The binder covers a patch of short helices and loops near the C-terminal end of an aminoglycoside phosphotransferase domain-containing protein from the Terrabacteria group. This surface mixes charged and nonpolar side chains with exposed backbone.

Target: MAENDGHGLQEQSVEWVKAQFDEPVEVKNVKPLTGATSSTLYELVVSKESLECSYVLRLFHKADWLAKEPDLAKHEATSLQYAEKMGLPTPHLIAYDETGEKSGIPSVLMSKMPGSVVLQPSNDEIWLDQLAAALAMLHQKDATEFPYEYSPYNDAFLLEKPTWSKVQNDWMRAFYIVSGSRAVSRECLIHRDFHPANVLWENRQVSAIVDWVNACRGPAGIDVGHCRVNLAQMYGISVANDFLAAYERYAGSNFTYDPYWDLVSLTDILDGSPTVYPGWKAFGMKGLSNELVRHRLDDYLLSLLDRFDDF

Starting binder, a 70-residue minibinder: MKKSFDSDDDFLKAAKEILELMLDLLSKIEEVRSSSPPDAKEQIEKLADNLSDAIEYLEEVIEDYEKSKS

Predicted complex (target, then binder):
């Protein structure tokens, strides 16, 4: 039988959650958070004598991901503690079970942050500006003591010519560039998964940055590039460019743009034919289709190669 | 409708060509948006939104037709 992932919250996990509190509690209103991709998220209400608080429980259920990265729960827990210590707006770590021996599945329990994902803001310019400011703030934090280091997700040397693309030879050129000499970059704290669906808003201000599973020491350009490739798919190239300009204004002399990191970020998202990320539709994004995303990625690639040639 | 030689393939080819034109048109509209005066920007955004919805619809039509004929 395949692993029993994603079926609802097991009793062992519920008992583990209860055990994290000093007094008897009731776990109620267990609600899966839809739109999740690589892990399973639940919102939980924990009740003590009629006082209720909400929490988020992440389960790392995918065996192939755990085989490659067996310490995912510890990684997220370490990232949450470090980000909080640095004053970043992050969930508060309650507990984690690295191996799943106690909870049944490697797990992280954290506070539920206020706010909501906003993908269609009423004022795009302010929204984009504040998104860039949040990332620039993150990259100003000292990461000297953070124990996880950056490496790319894909080996571009091993990527195959993308048959879905109208500009396959330009993709092959990008793979060649990415496989070559790494651009010089200063290390900082990076999130590795920063994009609009991982930022929460309350009262039209950023209230939290979430999904810290992959945080590490590394080049700011990879975080900037990851956000830009998401924006290019969702809104088109001009929004991705406006984000870079806004980020540069906030980062100032601490950031030196190199299109190399945009190409790495772009090649890092390749896994077969691109499709609309389900999370965007789950958060209410409309007007996206697989062919539009593919067309936008081709256009974005060409725009990056132009920057590289001019650089 | 009753089957005919190549009529389904001719439809799909034409539909995919229309999709490509719409994708190219959307890219050009988005370029114009970035340079639009403030009082026209909202109207250009509406045009882009309507076109992206039409693109999504046409892609669904193509996918549904391919499933029914494969």
């Amino acid at each position: 039988m395949a692993e029993n992932d994603g079926h609802g919250l097991q009793e062992q996990s519920v008992e583990w959650v209860k055990a994290q509190f000093d007094e008897p509690v009731e776990v109620k209103n267990v609600k899966p958070l839809t739109g999740a991709t690589s892990s399973t998220l639940y919102e939980l209400v924990v009740s003590k004598e009629s006082l209720e608080c909400s929490y988020v429980l992440r389960l790392f259920h995918k065996a192939d991901w755990l085989a490659k990265e067996p310490d995912l729960a510890k990684h997220e827990a370490t990232s949450l503690q470090y980000a909080e210590k640095m004053g970043l707006p992050t969930p508060h770590l309650i507990a984690y079970d690295e191996t799943g021996e106690k909870s049944g599945i490697p797990s992280v329990l954290m506070s539920k942050m206020p706010g909501s994902v906003v993908l269609q803001p009423s004022n795009d310019e302010i929204w984009l500006d504040q998104l860039a400011a949040a990332l620039a703030m993150l990259h100003q934090k000292d990461a000297t003591e953070f124990p996880y280091e950056y490496s790319p997700y894909n080996d571009a040397f091993l990527l195959e010519k993308p048959t879905w693309s109208k500009v396959q030879n330009d993709w092959m050129r990008a793979f060649y560039i990415v496989s070559g000499s790494r651009a010089v970059s200063r290390e900082c704290l990076i999130h590795r998964d920063f994009h609009p669906a991982n930022v929460l808003w309350e009262n039209r201000q950023v209230s939290a940055i979430v999904d810290w599973v992959n945080a590490c020491r590394g080049p700011a350009g990879i975080d900037v590039g990851h956000c830009r490739v998401n924006l290019a798919q969702m809104y088109g190239i001009s929004v991705a460019n406006d984000f870079l300009a806004a980020y540069e204004r906030y980062a100032g002399s601490n950031f030196t743009y190199d299109p190399y990191w945009d190409l790495v970020s772009l090649t890092d998202i390749l896994d077969g034919s691109p499709t609309v990320y389900p999370g965007w539709k789950a958060f209410g994004m409309k007007g996206l289709s697989n062919e539009l995303v593919r067309h936008r990625l081709d256009d974005y690639l060409l725009s990056l190669l132009d920057r590289f040639d001019d650089f | 409708m009753k089957k005919s030689f190549d009529s389904d393939d001719d439809f799909l080819k034409a539909a995919k060509e229309i999709l490509e034109l719409m994708l190219d048109l959307l890219s050009k509209i988005e370029e114009v948006r970035s340079s639009s005066p403030p009082d026209a920007k909202e109207q250009i955004e509406k045009l882009a939104d309507n076109l992206s919805d039409a693109i999504e619809y046409l892609e669904e039509v193509i996918e549904d037709y391919e499933k029914s004929k494969s």

All structures and mutation effects here come from computer prediction, not experiment. Mutations are always in the binder, and the residues they contact belong to the target. Each variant is compared with the baseline, the best design so far.

Binder Leu23 rests against the target's Glu291, Leu292 and His295, while Glu45 lies near the like-charged Asp124. What is the predicted effect on binding of glutamate in place of Leu23 and glutamine in place of Glu45? Negative. No reliable bound arrangement emerges, perhaps because a charge now faces nonpolar Leu292 and acidic Glu291.

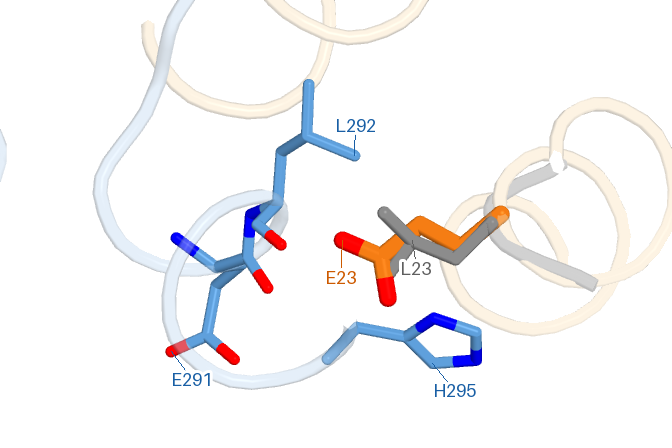
Glutamate in place of Leu23, overlaid on the baseline pose near Glu291, Leu292 and His295, with the old side chain gray, the new one orange and target residues blue. Here and below, any dashes link polar atoms that lie close in one sampled model; the text counts only contacts that most of the models share.

Leu26 touches Leu292, Lys41 forms a salt bridge with Glu125, and Glu56 pairs with Lys281 while contacting Gly287 and Ser289. How is the computed favourability of binding affected by serine in place of Leu26, glutamate in place of Lys41 and aspartate in place of Glu56? It goes down, and the binder's placement becomes uncertain. Charge reversal at 41 or shorter reach at 56 could be responsible.

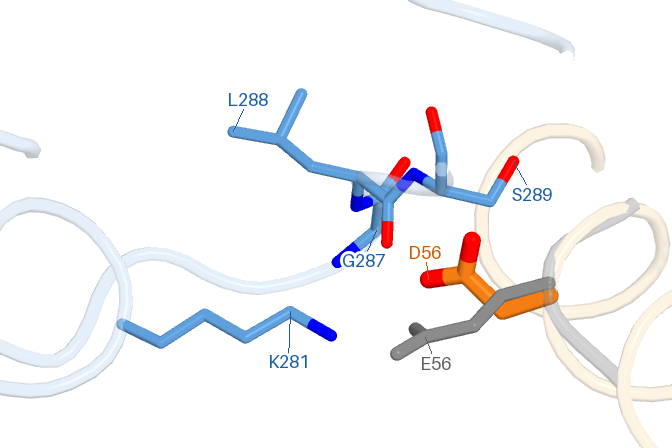
Aspartate in place of Glu56, overlaid on the baseline pose near Lys281 and Gly287 to Ser289.

Beside Leu23, binder Asp24 hydrogen-bonds to His295. Does aspartate in place of Leu23, with glutamate in place of Asp24 and aspartate in place of Glu56, reduce predicted affinity? Yes, it does. The complex is again unresolved, and losing the nonpolar contact at 23 is one plausible cause.

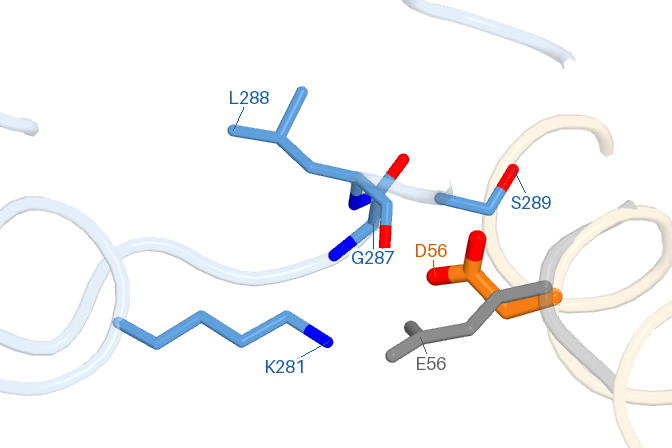
Aspartate in place of Glu56, overlaid on the baseline pose beside Lys281, Gly287, Leu288 and Ser289.

Glu30 forms a salt bridge with Arg296, and Ser52 lies against Gly287. With aspartate in place of Glu30 and alanine in place of Ser52, is modelled binding stronger or weaker? Stronger, and both mutations enter the baseline. Asp30 keeps the bridge and adds a backbone hydrogen bond with Ser238, while Ala52 still meets Gly287. The shorter acid may fit more snugly, though alanine's preference for helices could also help.

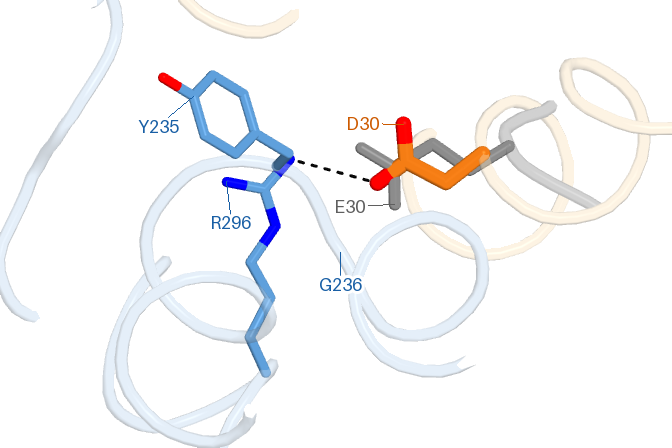
Aspartate in place of Glu30, with target Tyr235, Gly236 and Arg296.

Arg33 pairs with Asp124, and Asp53 only grazes Gly287. What is the predicted effect of serine in place of Arg33 and asparagine in place of Asp53? Neutral, so the baseline stands. Ser33 hardly reaches Ser238, but Asn53 bonds to the Gly287 backbone and Lys41 pairs with Asp242. Contacts with His295, Leu292 and Arg296 are lost elsewhere, so gains and losses may cancel.

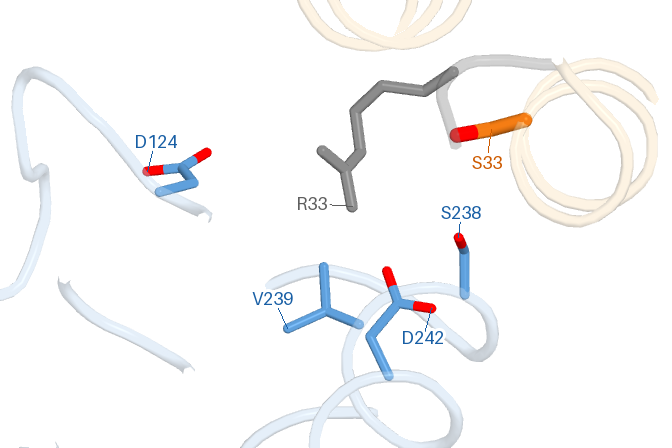
Serine in place of Arg33, with target Asp124, Ser238, Val239 and Asp242.

Asp24 still bonds to His295, Glu45 sits near Asp124, and Glu56 contacts Lys281 and Ser289. How does computed favourability respond to lysine in place of Asp24, serine in place of Glu45 and glutamine in place of Glu56? It goes up, and all three are kept. Lys24 and Ser45 make little contact, while Gln56 hydrogen-bonds to the backbone of Gly287 and Leu288. Asp30 leaves Arg296 and settles against Gly236 and Ile237. Better backbone bonding and less repulsion are both plausible contributors.

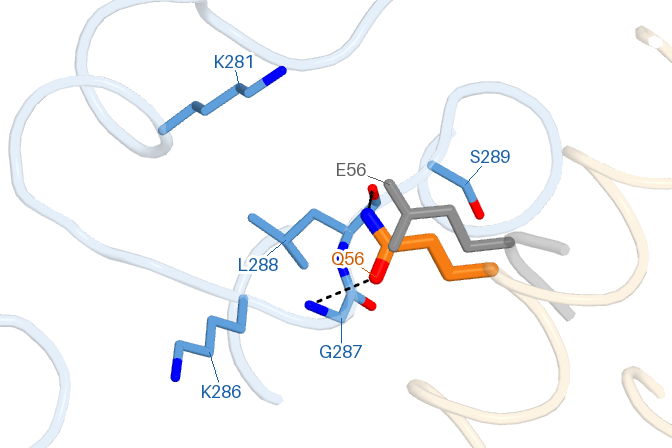
Glutamine in place of Glu56, with target Lys281 and Lys286 to Ser289.

Leu23 now lies on Leu292 and His295, Lys24 brushes His295, and Glu59 bonds to Ser289 and the backbone of Glu291 and Leu292. Does threonine in place of Leu23, with isoleucine in place of Lys24 and histidine in place of Glu59, reduce predicted affinity? Yes, sharply, leaving no dependable pose. Threonine offers less nonpolar surface, and histidine may fit poorly where the acid sat.

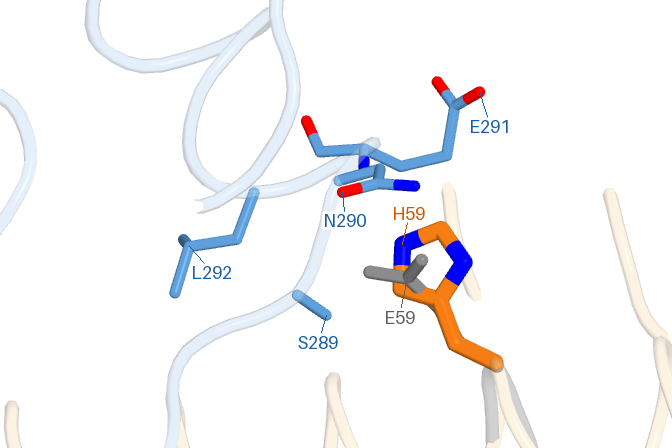
Histidine in place of Glu59, overlaid on the baseline pose near Ser289 to Leu292.

Glu20 pairs with Lys166, and Asp30 nestles against Gly236 to Ser238, bonding to their backbone at Ile237 and Ser238. With alanine in place of Glu20 and valine in place of Asp30, is modelled binding stronger or weaker? Much weaker, with no settled placement. Neither new side chain can make polar bonds, which probably costs two anchors at once.

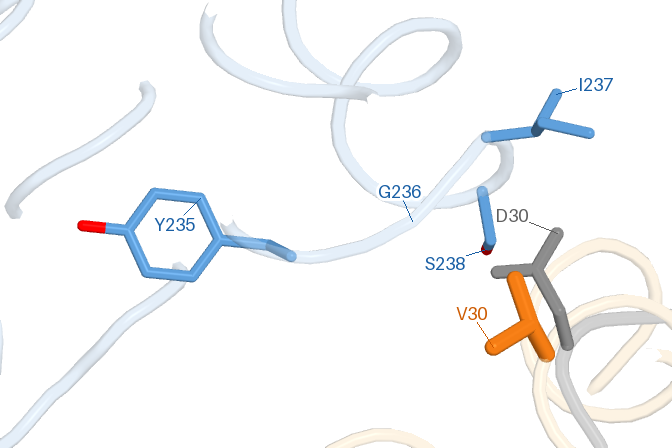
Valine in place of Asp30, overlaid on the baseline pose near Tyr235 to Ser238.

Leu23 and Glu59 both contact Leu292. What is the predicted effect of tyrosine in place of each? Strongly negative. The binder finds no convincing position, possibly because the large rings crowd this helix.

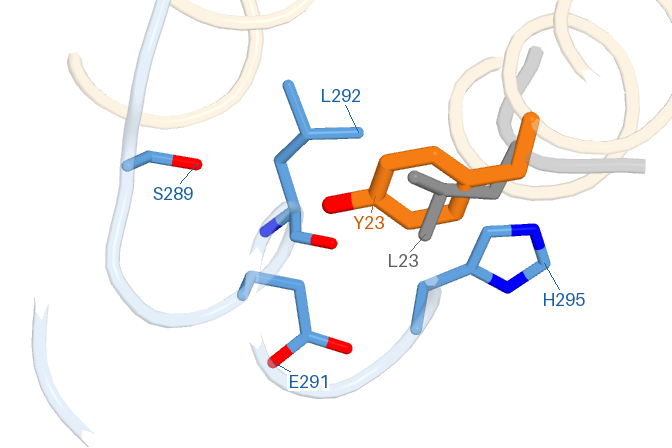
Tyrosine in place of Leu23, with target Ser289, Glu291, Leu292 and His295.

Leu26 by now only skims Leu292 and Arg296, while Glu59 retains its hydrogen bonds. How is computed favourability affected by alanine in place of Leu26 and aspartate in place of Glu59? It goes up, and both join the baseline. Ala26 makes scant contact, and Asp59 rests on Ser289, without the old bonds and near the like-charged Glu291. Those contacts do not explain the gain, although Asp30 adds a hydrogen bond to Ser238, so smaller side chains may allow closer seating.

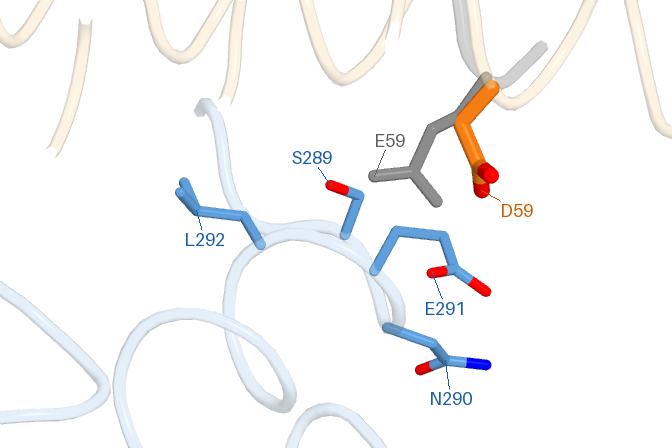
Aspartate in place of Glu59, with target Ser289 to Leu292.

Ala26 brushes Leu292, Asp30 holds Gly236 to Ser238, and Ser68 has no consistent partner. Does leucine in place of Ala26, with glutamate in place of Asp30 and arginine in place of Ser68, reduce predicted affinity? Yes, greatly. Leu26 meets Leu292, but binder Ile55 loses it, and Arg68 finds no lasting contact. Glu30 abandons its niche for Arg296, suggesting that the longer acid fits there poorly.

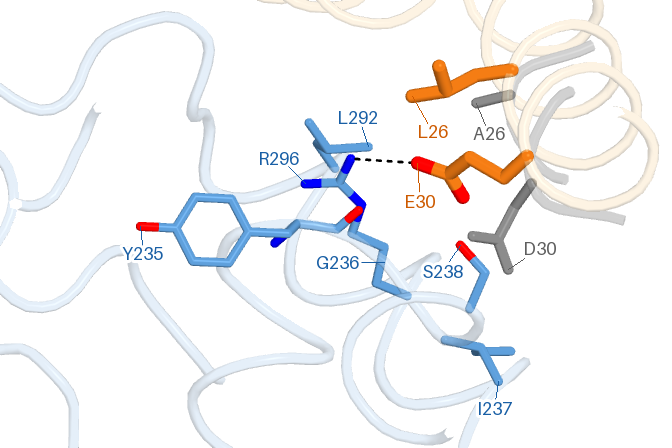
Glutamate in place of Asp30 and leucine in place of Ala26, with target Tyr235 to Ser238, Leu292 and Arg296.

Ser27 hydrogen-bonds to His295 and Asp299, one turn from Asp30 and its bonds to Ser238. With tyrosine in place of Ser27 and histidine in place of Asp30, is modelled binding stronger or weaker? Far weaker. The binder adopts another pose, with Tyr27 on Lys166 and His30 against His295, Asp298 and Asp299. The original seat probably lacks room for these rings.

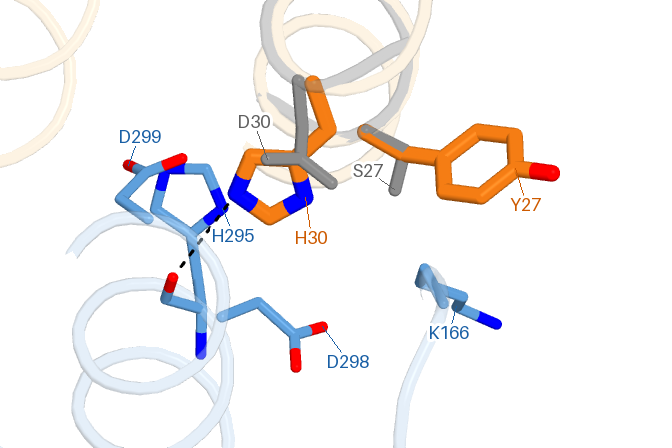
Histidine in place of Asp30 and tyrosine in place of Ser27, with the baseline laid onto the variant's pose near Lys166, His295, Asp298 and Asp299.

Glu20 pairs with Lys166, and Leu23 covers Leu292 and His295. What is the predicted effect of arginine in place of Glu20 and tyrosine in place of Leu23? Very negative, with no trustworthy pose. Arginine would be expected to repel Lys166, and tyrosine may be too bulky.

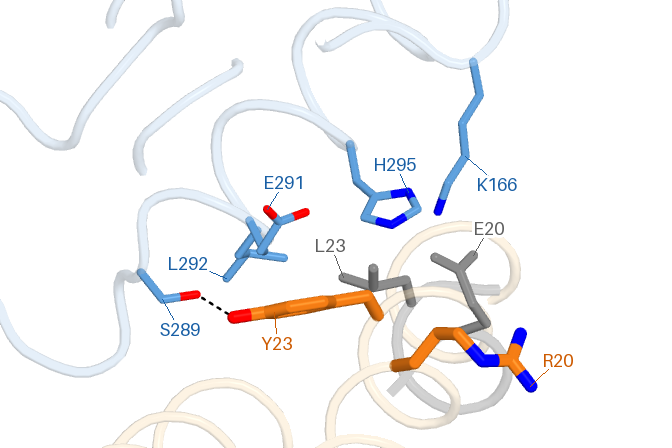
Tyrosine in place of Leu23 and arginine in place of Glu20, with target Lys166, Ser289, Glu291, Leu292 and His295.

Asp53 just reaches Lys286 and Gly287. How does computed favourability change with tyrosine in place of Asp53 and arginine in place of Leu23, the partner of Leu292? It drops steeply, and no clear complex forms. Burying a charge at 23 is a likely cost, though tyrosine could also interfere.

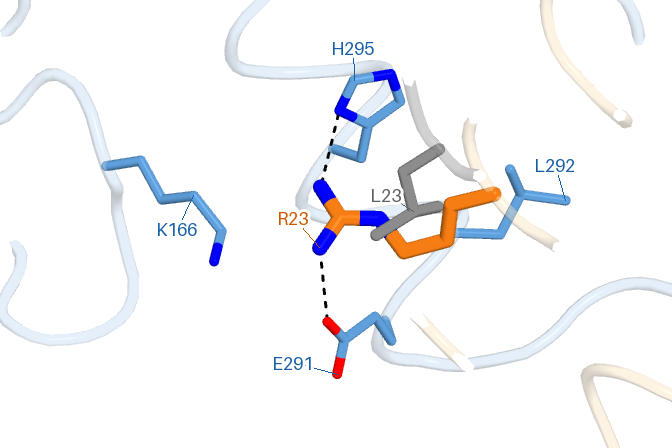
Arginine in place of Leu23, with target Lys166, Glu291, Leu292 and His295.

Glu20, Leu23 and Asp30 link the first helix to Lys166, Leu292 and Ser238, respectively. Does lysine in place of Glu20, with glycine in place of Leu23 and valine in place of Asp30, reduce predicted affinity? Yes, severely. The pose is undefined, presumably because all three side-chain links are disrupted.

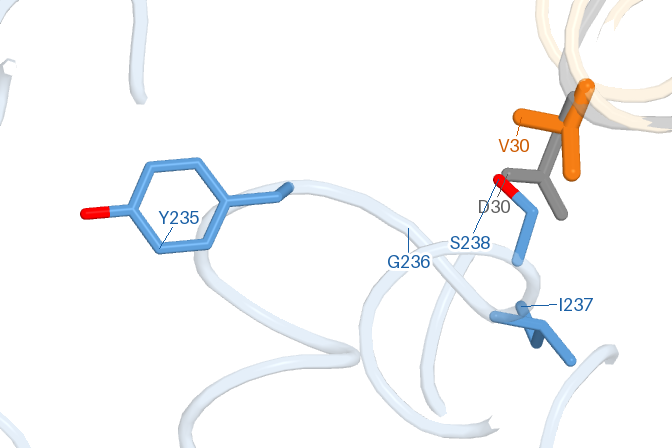
Valine in place of Asp30, overlaid on the baseline pose beside Tyr235, Gly236, Ile237 and Ser238.

Leu23 remains on Leu292 and His295, with Asp53 at the fringe by Gly287. With lysine in place of Leu23 and asparagine in place of Asp53, is modelled binding stronger or weaker? Much weaker, without a reliable placement. Asn53 appeared earlier in a neutral variant, so suspicion falls on the charged lysine.

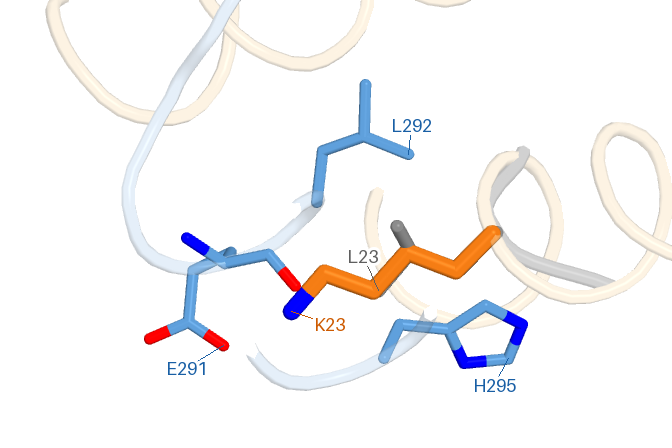
Lysine in place of Leu23, overlaid on the baseline pose near Glu291, Leu292 and His295.

The best design overall carries Lys24, Ala26, Asp30, Ser45, Ala52, Gln56 and Asp59. Its interface is confidently modelled, and its predicted binding is far better than the starting binder's.

Final binder: MKKSFDSDDDFLKAAKEILELMLKLASKIDEVRSSSPPDAKEQISKLADNLADAIQYLDEVIEDYEKSKS

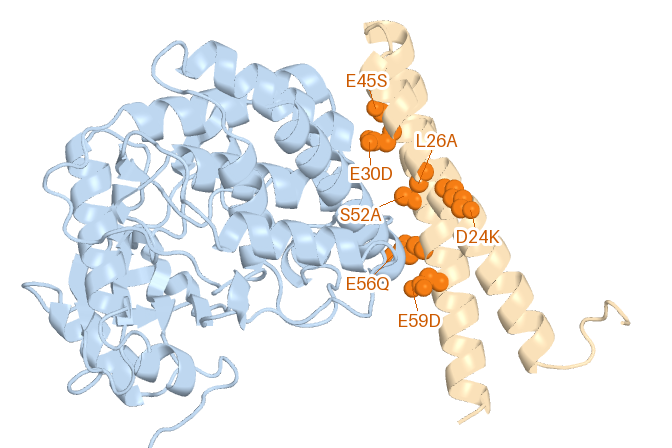
The final complex, with the target pale blue, the binder pale orange and side chains that differ from the start as orange spheres.

For this target, the predictions favor nonpolar side chains, binder Leu23 and Ile55, against target Leu292, with Leu19 resting on Glu291. Around them, they favor an acid at 20 for Lys166, a small hydrogen-bonding residue at 27 for His295 and Asp299, and a short aspartate at 30 for Gly236 to Ser238. Basic Arg33 and Lys41 meet Asp242, although Arg33 appears replaceable. Along the Gly287 to Ser289 loop, the favored set is small Ala52, the neutral amide Gln56 and short Asp59.

They weigh against charged, small or aromatic replacements at 23, losing the acid at 20, anything bulkier or nonpolar at 30, and rings at 27 or 59. Every variant combines mutations, so these preferences for individual positions remain inferences.